# Ranking variants of a minibinder against a DnaJ domain-containing protein

A tyrosine sits midway along a row of aromatic side chains on one of the target's helices, with a phenylalanine one turn before it and another tyrosine one turn after. The target is a DnaJ domain-containing protein from Eubacteriales, and the sequence used here may represent just one domain of it.

Target sequence: MISDLKRKLRQLKKMEDQIRFFNSFISRNKQYIWDQYFSTKDIDDNSVKYNMKYLMELDRDKLKEVFEEYFIHVYYQLYKENGILTDSVYNIDLLTDLGLPPNADLESLKHKFRELAKLHHPDQGGDKDKFIDILNKYKILISDATERNSDN

The starting design, a helical minibinder of 68 residues: SASPNETPEEKIARVSLQFARRIIKQNFKFNAGEDPQELLDRILEKLKNFPVAQKALIEAHDEYIAAQ

Modelled complex:
């Protein structure tokens, strides 16, 4: 039911506010991970990762996975903003910029890069500056992943 | 709060525990009625590459359970 989903999504945003901004004194420029993930205004909002139309089609287990992905992103954002992600395998900011969860593995990274490279390739009318930006971020992330896999 | 001459590693651990307490408290409220250990185990699997965050969450979880 859409009303129950809206209520749950609003609860998630209140949780993010309490986790990330509870001790913050008067900030009206709070940038929520929630705003990248969800919308309660339009059922088919294509500007967010998981709009309500998509979420309503998920079974309980898949919906739980979406919420867990969101919570993990919130946790990493909190730790990153406070300088305490000293044991991260990948650069979390670069993963986030590519639309990946902070716990993305190497295969997810490769798949996402191929998707973005197709979408933004200059030969297919894509924005050249965006394509170069994506390629540079991917090169950094792949270099880090290769170093971790060879630590044996 | 902070001890004099706290090392950067000690500060990271202390602040990590402060945030883990907030995360555990809010996560249990949102998922009321679920098994607390199963919730923790799923979060820890997602954080398998971040042992400092895992340790803080385990400590915060154990504190929360003991206080119930």
């Amino acid at each position: 039911m859409i009303s129950d989903l809206k209520r749950k999504l609003r609860q998630l945003k209140k949780m993010e506010d309490q986790i990330r901004f509870f001790n913050s004194f008067i900030s009206r420029n709070k940038q929520y991970i929630w705003d990248q993930y969800f919308s309660t205004k339009d059922i088919d909002d294509n500007s967010v990762k998981y709009n309500m139309k998509y979420l309503m089609e998920l079974d309980r287990d898949k919906l739980k996975e979406v919420f867990e992905e969101y919570f993990i992103h919130v946790y990493y954002q909190l730790y990153k903003e406070n300088g305490i992600l000293t044991d991260s395998v990948y650069n979390i900011d670069l993963l986030t910029d590519l639309g990946l969860p902070p716990n993305a593995d190497l295969e997810s990274l490769k798949h996402k890069f191929r998707e973005l490279a197709k979408l933004h390739h200059p030969d297919q009318g894509g924005d050249k500056d965006k394509f170069i930006d994506i390629l540079n971020k991917y090169k950094i992330l792949i270099s880090d992943a290769t170093e971790r896999n060879s630590d044996n | 709060s902070a001890s004099p001459n706290e090392t950067p590693e000690e500060k990271i651990a202390r602040v990590s525990l402060q945030f883990a307490r907030r995360i555990i408290k809010q996560n249990f409220k949102f998922n009321a009625g679920e098994d607390p250990q199963e919730l923790l185990d799923r979060i820890l699997e997602k954080l398998k590459n971040f042992p400092v965050a895992q340790k803080a969450l385990i400590e915060a979880h154990d504190e929360y359970i003991a206080a119930q």

That central tyrosine is the target's Y75, and its neighbours are F71 and Y79. Everything said here about binding, from structures to outcomes, comes from computational prediction rather than measurement. Each round compares a variant with the reference, meaning the best design so far. The first reference is the starting design, which has no reliably predicted position on the target.

Round 1. The change V52->D, in the binder's third helix, reduces predicted binding. A small, branched hydrophobic side chain gives way to a negatively charged one. Neither version can be placed on the target with confidence, so there are no contacts to explain the difference, and V52 stays.

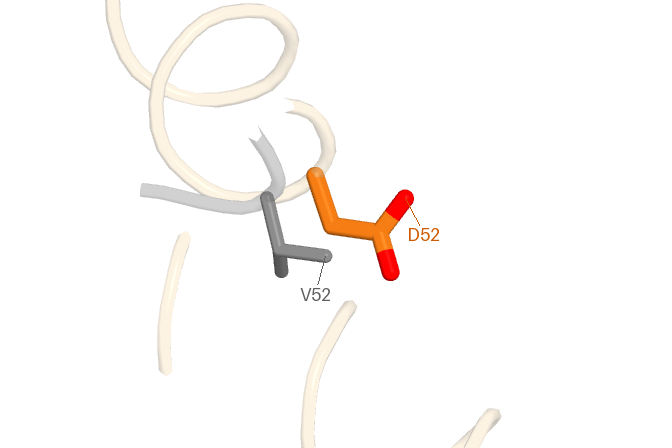
V52->D with the old binder laid onto the new pose, the old side chain in gray and the new in orange; target residues, blue in the close-ups, are too distant to be drawn here. The close-ups each come from a single predicted structure, whose polar contacts are dashed; only those that persist from model to model count as bonds in the text.

Round 2. With F19->R in the binder's first helix, the modelled interaction gets weaker. Arginine replaces a flat, nonpolar ring with a long, flexible chain ending in a positive charge. The loss of hydrophobic surface may matter, but the docking is uncertain before and after, so the ring cannot be assigned a partner.

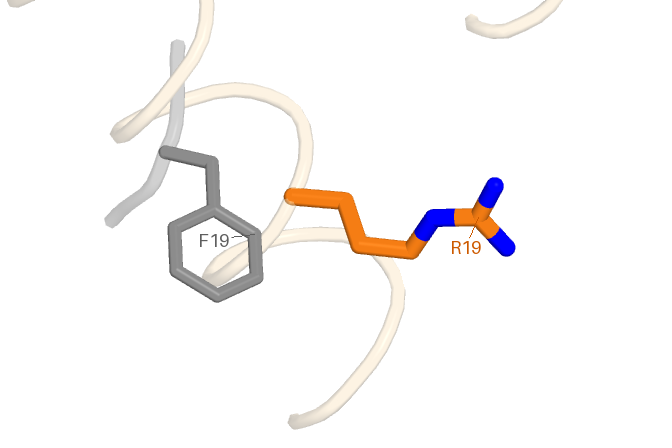
F19->R with the old binder overlaid on the new pose and no target residue near enough to draw.

Round 3. F50->D, in the loop leading into the binder's third helix, is predicted to destabilize the complex. Aspartate is much smaller than phenylalanine and much harder to bury away from water. Whether that is the cause remains open, since neither design settles into a dependable pose. The reference keeps F50.

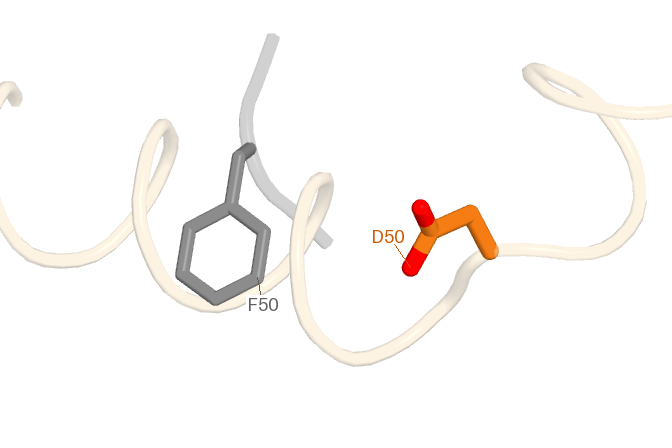
The loop change F50->D, with the old binder superimposed on the new pose and no target residue within drawing range.

Round 4. Predicted binding is reduced by F19->P in the binder's first helix. Proline lacks the backbone amide hydrogen that a helix uses for hydrogen bonding, so it may distort this segment. Arginine suits helices and also does worse here, which makes loss of the phenylalanine the simpler common explanation, though no trustworthy contacts back it up.

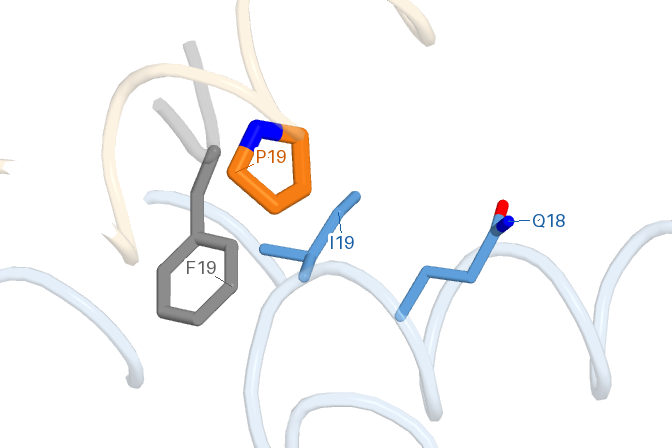
F19->P beside target residues Q18 and I19, with the old binder laid onto the new pose.

Round 5. At the start of the binder's third helix, P51->L weakens the modelled interaction. Proline is often comfortable in the first turn of a helix, and leucine trades its rigidity for a larger hydrophobic side chain. The binder's placement is unresolved in both cases, so the result cannot be traced to the interface.

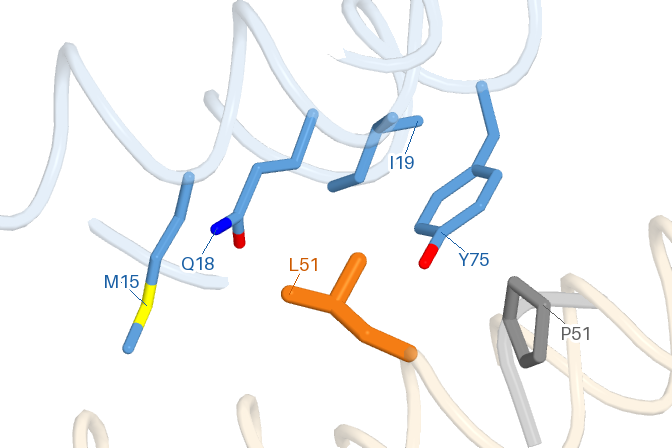
P51->L with target residues M15, Q18, I19 and Y75, the old binder overlaid on the new pose.

Round 6. The change Q26->P, in the binder's first helix, lowers predicted binding. It removes a long polar side chain and puts proline well past the helix's first turn, where it tends to cause a kink. Either effect could contribute, and without a credible pose they cannot be told apart. Q26 is retained.

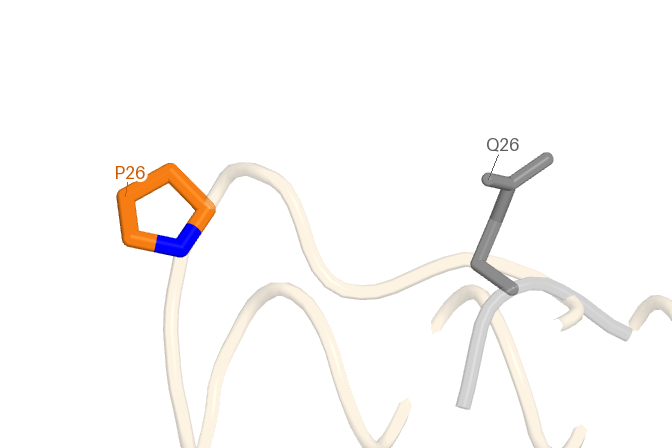
Q26->P with the old binder placed on the new pose; no target residue lies close enough to appear.

Round 7. When the binder's first helix takes S16->L, the complex is predicted to be less stable. Leucine generally favors helices more than serine does, but it is bulkier and has no hydroxyl for hydrogen bonding. The models are too uncertain to show which difference counts.

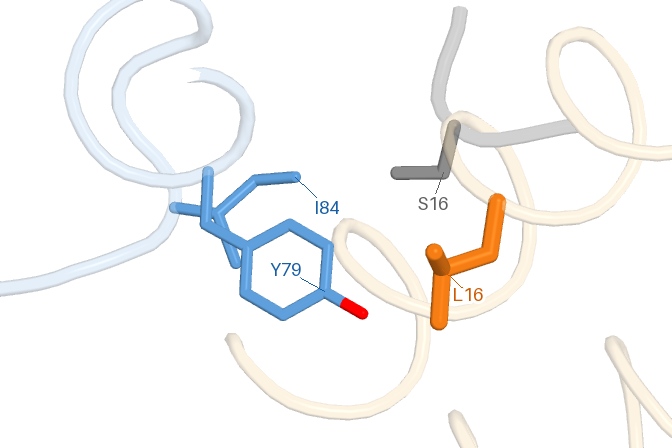
S16->L alongside target residues Y79 and I84.

Round 8. Two changes in the binder's first helix, S16->I and F19->Y, together reduce predicted binding. Position 16 loses a hydroxyl and gains branched bulk, while the ring at position 19 acquires a hydroxyl. There are no reliable contacts to compare, and neither change is tested alone, so neither can be singled out. Both are dropped.

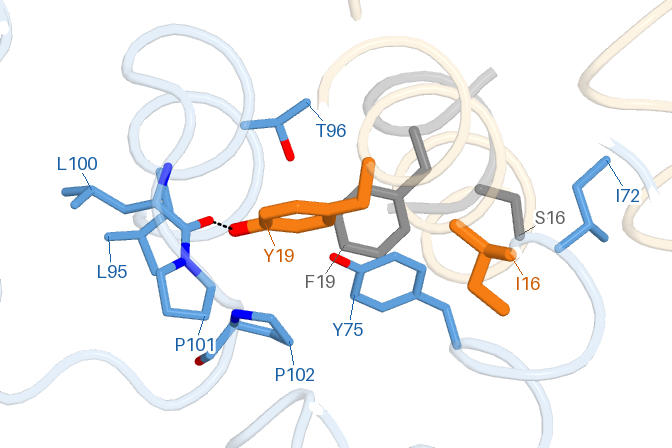
S16->I and F19->Y, with the old binder laid onto the new pose and target residues including I72, Y75, L100 and P102.

Round 9. The modelled interaction gets weaker with V52->N in the binder's third helix. Asparagine resembles the aspartate of round 1 but is neutral, so negative charge alone is unlikely to account for both results. The position may prefer a nonpolar side chain, although the pose is still undetermined.

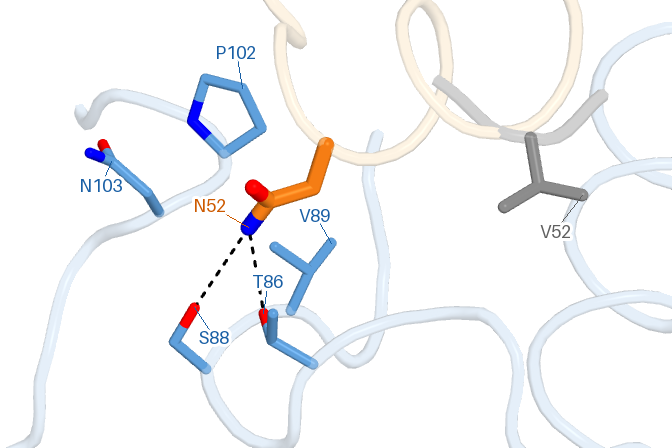
V52->N near target residues T86, S88, V89, P102 and N103, with the old binder superimposed on the new pose.

Round 10. P51->D, at the head of the binder's third helix, is predicted to destabilize the complex. An acidic replacement and a hydrophobic one now both rank below proline, hinting that its constrained backbone is useful here. No well-defined interface is available to check that idea, and the starting design remains the reference.

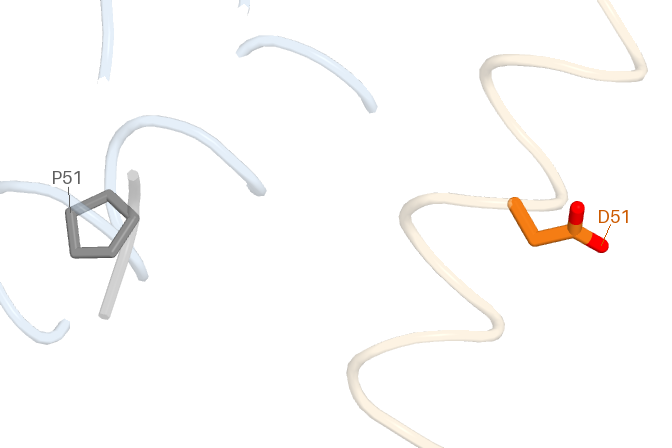
P51->D with the old binder overlaid on the new pose and no target residue close enough to show.

Round 11. With N27->F in the binder's first helix, predicted binding is greatly improved. The asparagine version has no dependable placement, whereas the variant docks with its new F27 against the target's F71. A small polar amide is a poor match for an aromatic surface, and a phenyl ring can cover it without burying unpaired hydrogen-bonding groups. This contact plausibly gives the helix an anchor. The variant becomes the reference.

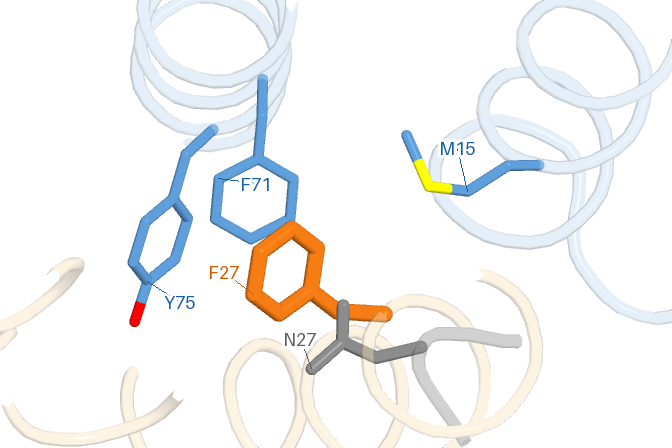
N27->F with target residues M15, F71 and Y75.

Round 12. One turn earlier on the same binder helix, I23->F makes the modelled interaction much stronger. The isoleucine rests against the target's I19, F71 and Y75, while the phenylalanine keeps to F71 and Y75. Elsewhere, binder K29 comes into contact with target M15, and binder A53 loses its contact with target Y75. Since position 23 gains no new partner, the likely benefit is a better fit, with a broad ring suiting the target's aromatic pair more than a branched aliphatic chain does. F23 joins F27 in the reference.

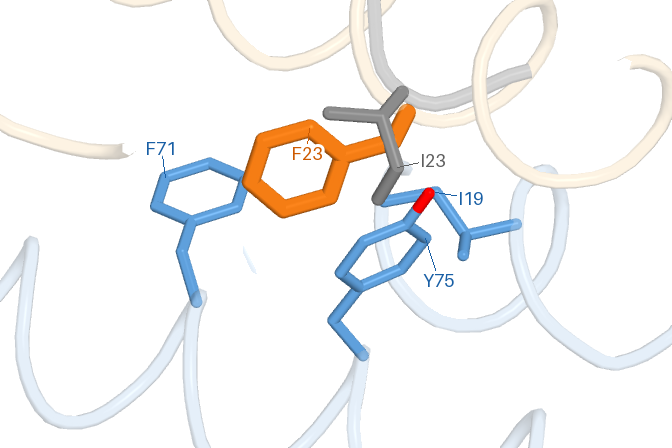
I23->F among target residues I19, F71 and Y75.

Round 13. A20->R, also in the binder's first helix, sharply reduces predicted binding. The backbone of A20 makes a hydrogen bond with the target's Y75, but R20 holds no consistent contact, and the binder moves. Binder S16 and F19 come away from target Y79, and F19 also leaves target N82. In exchange, binder K11 meets target I84, and binder V15 meets target L78 and Y79. Arginine probably needs more room than this close approach allows, and the new contacts do not appear to compensate. A20 stays.

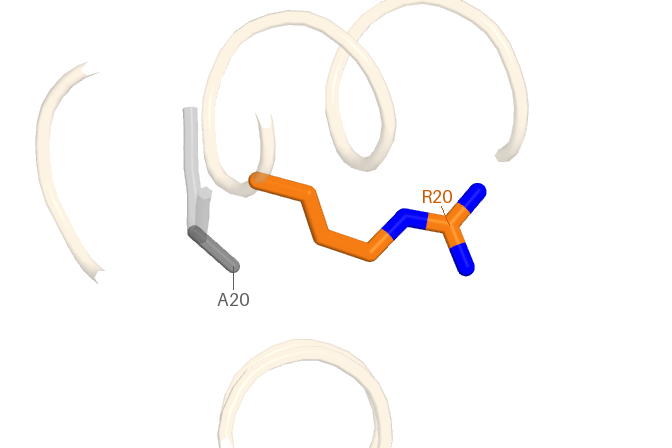
A20->R with the old binder laid onto the new pose and no target residue near enough to be drawn.

Round 14. Combining F23->N in the binder's first helix with N49->Y in the loop after its second is predicted to destabilize the complex severely. In the reference, F23 lies against the target's F71 and Y75, while N49 only grazes target D105. The variant can no longer be positioned with confidence. Given round 12, swapping the ring at position 23 for a polar amide is a natural suspect, but the tyrosine's effect cannot be separated from it. Neither change is carried forward.

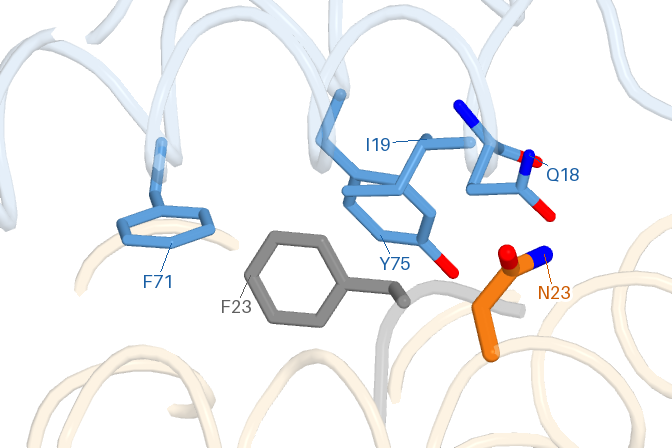
F23->N with target residues Q18, I19, F71 and Y75, the variant laid onto the earlier design's pose.

Round 15. Predicted binding is essentially unchanged by R22->K in the binder's first helix. Arginine donates a hydrogen bond to the backbone of target I19 and lies along target I19 and F22. Lysine keeps only the packing against I19, while binder A53 regains its contact with target Y75. Either arginine's extra contacts contribute little or the adjustment elsewhere offsets their loss. The reference keeps R22.

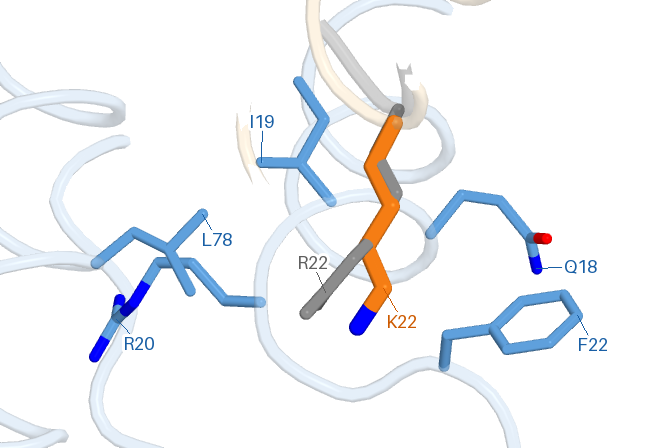
R22->K next to target residues Q18, I19, R20, F22 and L78.

Round 16. K29->L in the binder's first helix and K46->R in its second together strengthen the modelled interaction. K29 leans on the target's M15, which L29 only brushes. K46 forms salt bridges with target E65 and E68, packs against E68 and I72, and hydrogen bonds through its own backbone to target N103. R46 keeps the packing and the E68 salt bridge, gives up the E65 salt bridge and the N103 bond, and hydrogen bonds to the backbone of E65. Arginine's broad charged group may fit this acidic patch better, and leucine may steady the binder's helix, but the contacts do not settle which change helps. Both are kept.

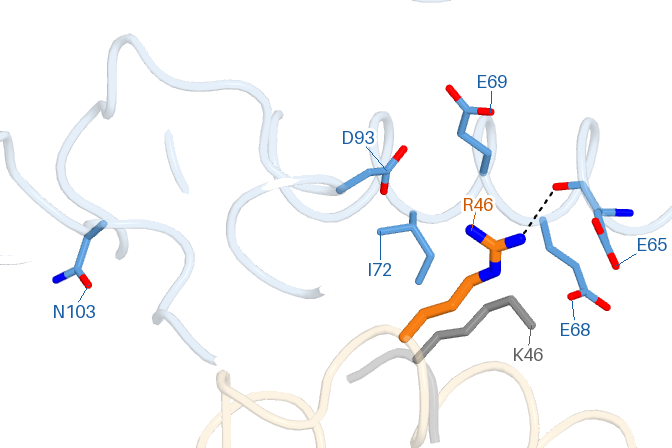
K46->R with target residues including E65, E68, I72 and N103.

The best design overall carries I23->F, N27->F, K29->L and K46->R. Its predicted binding is far better than that of the starting design, and its interface is modelled with confidence.

Final sequence: SASPNETPEEKIARVSLQFARRFIKQFFLFNAGEDPQELLDRILERLKNFPVAQKALIEAHDEYIAAQ

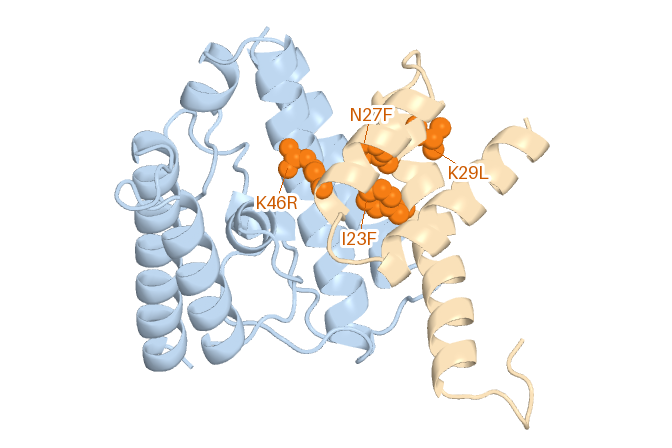
The whole final complex, with the target in pale blue, the binder in pale orange and the side chains that differ from the start as orange spheres.

The predictions favor, above all, a binder that meets the target's aromatic row with rings of its own. Binder F27 sits against target F71 and E68, and binder F23 spans target F71 and Y75. Each brings a large predicted gain as a single change. Along the same helix, binder F19 covers target Y75, L78, Y79 and N82, and binder F30, which is never varied, nestles among target residues including L12, M15, F67 and F71. Near these rings, small side chains appear to suit positions 16 and 20, where S16 hydrogen bonds to target Y79 and the backbone of A20 to target Y75.

Around that core, the models favor positive charge facing the target's acidic patch, with binder R42 and R46 both pairing with target E68. Binder position 22 accepts either arginine or lysine. Nonpolar side chains extend the interface, as binder I43 and L47 meet target I72, and binder F50 rests among target Y76, Y79, L85 and P102.

The predictions argue against asparagine at binder position 27, probably also at 23, and against a long charged side chain at 20. With less certainty, because those comparisons lack a reliable pose, they also disfavor proline within the first helix, hydrophobic bulk at 16, charged replacements for F19 or F50, polar residues at 52 and the loss of P51.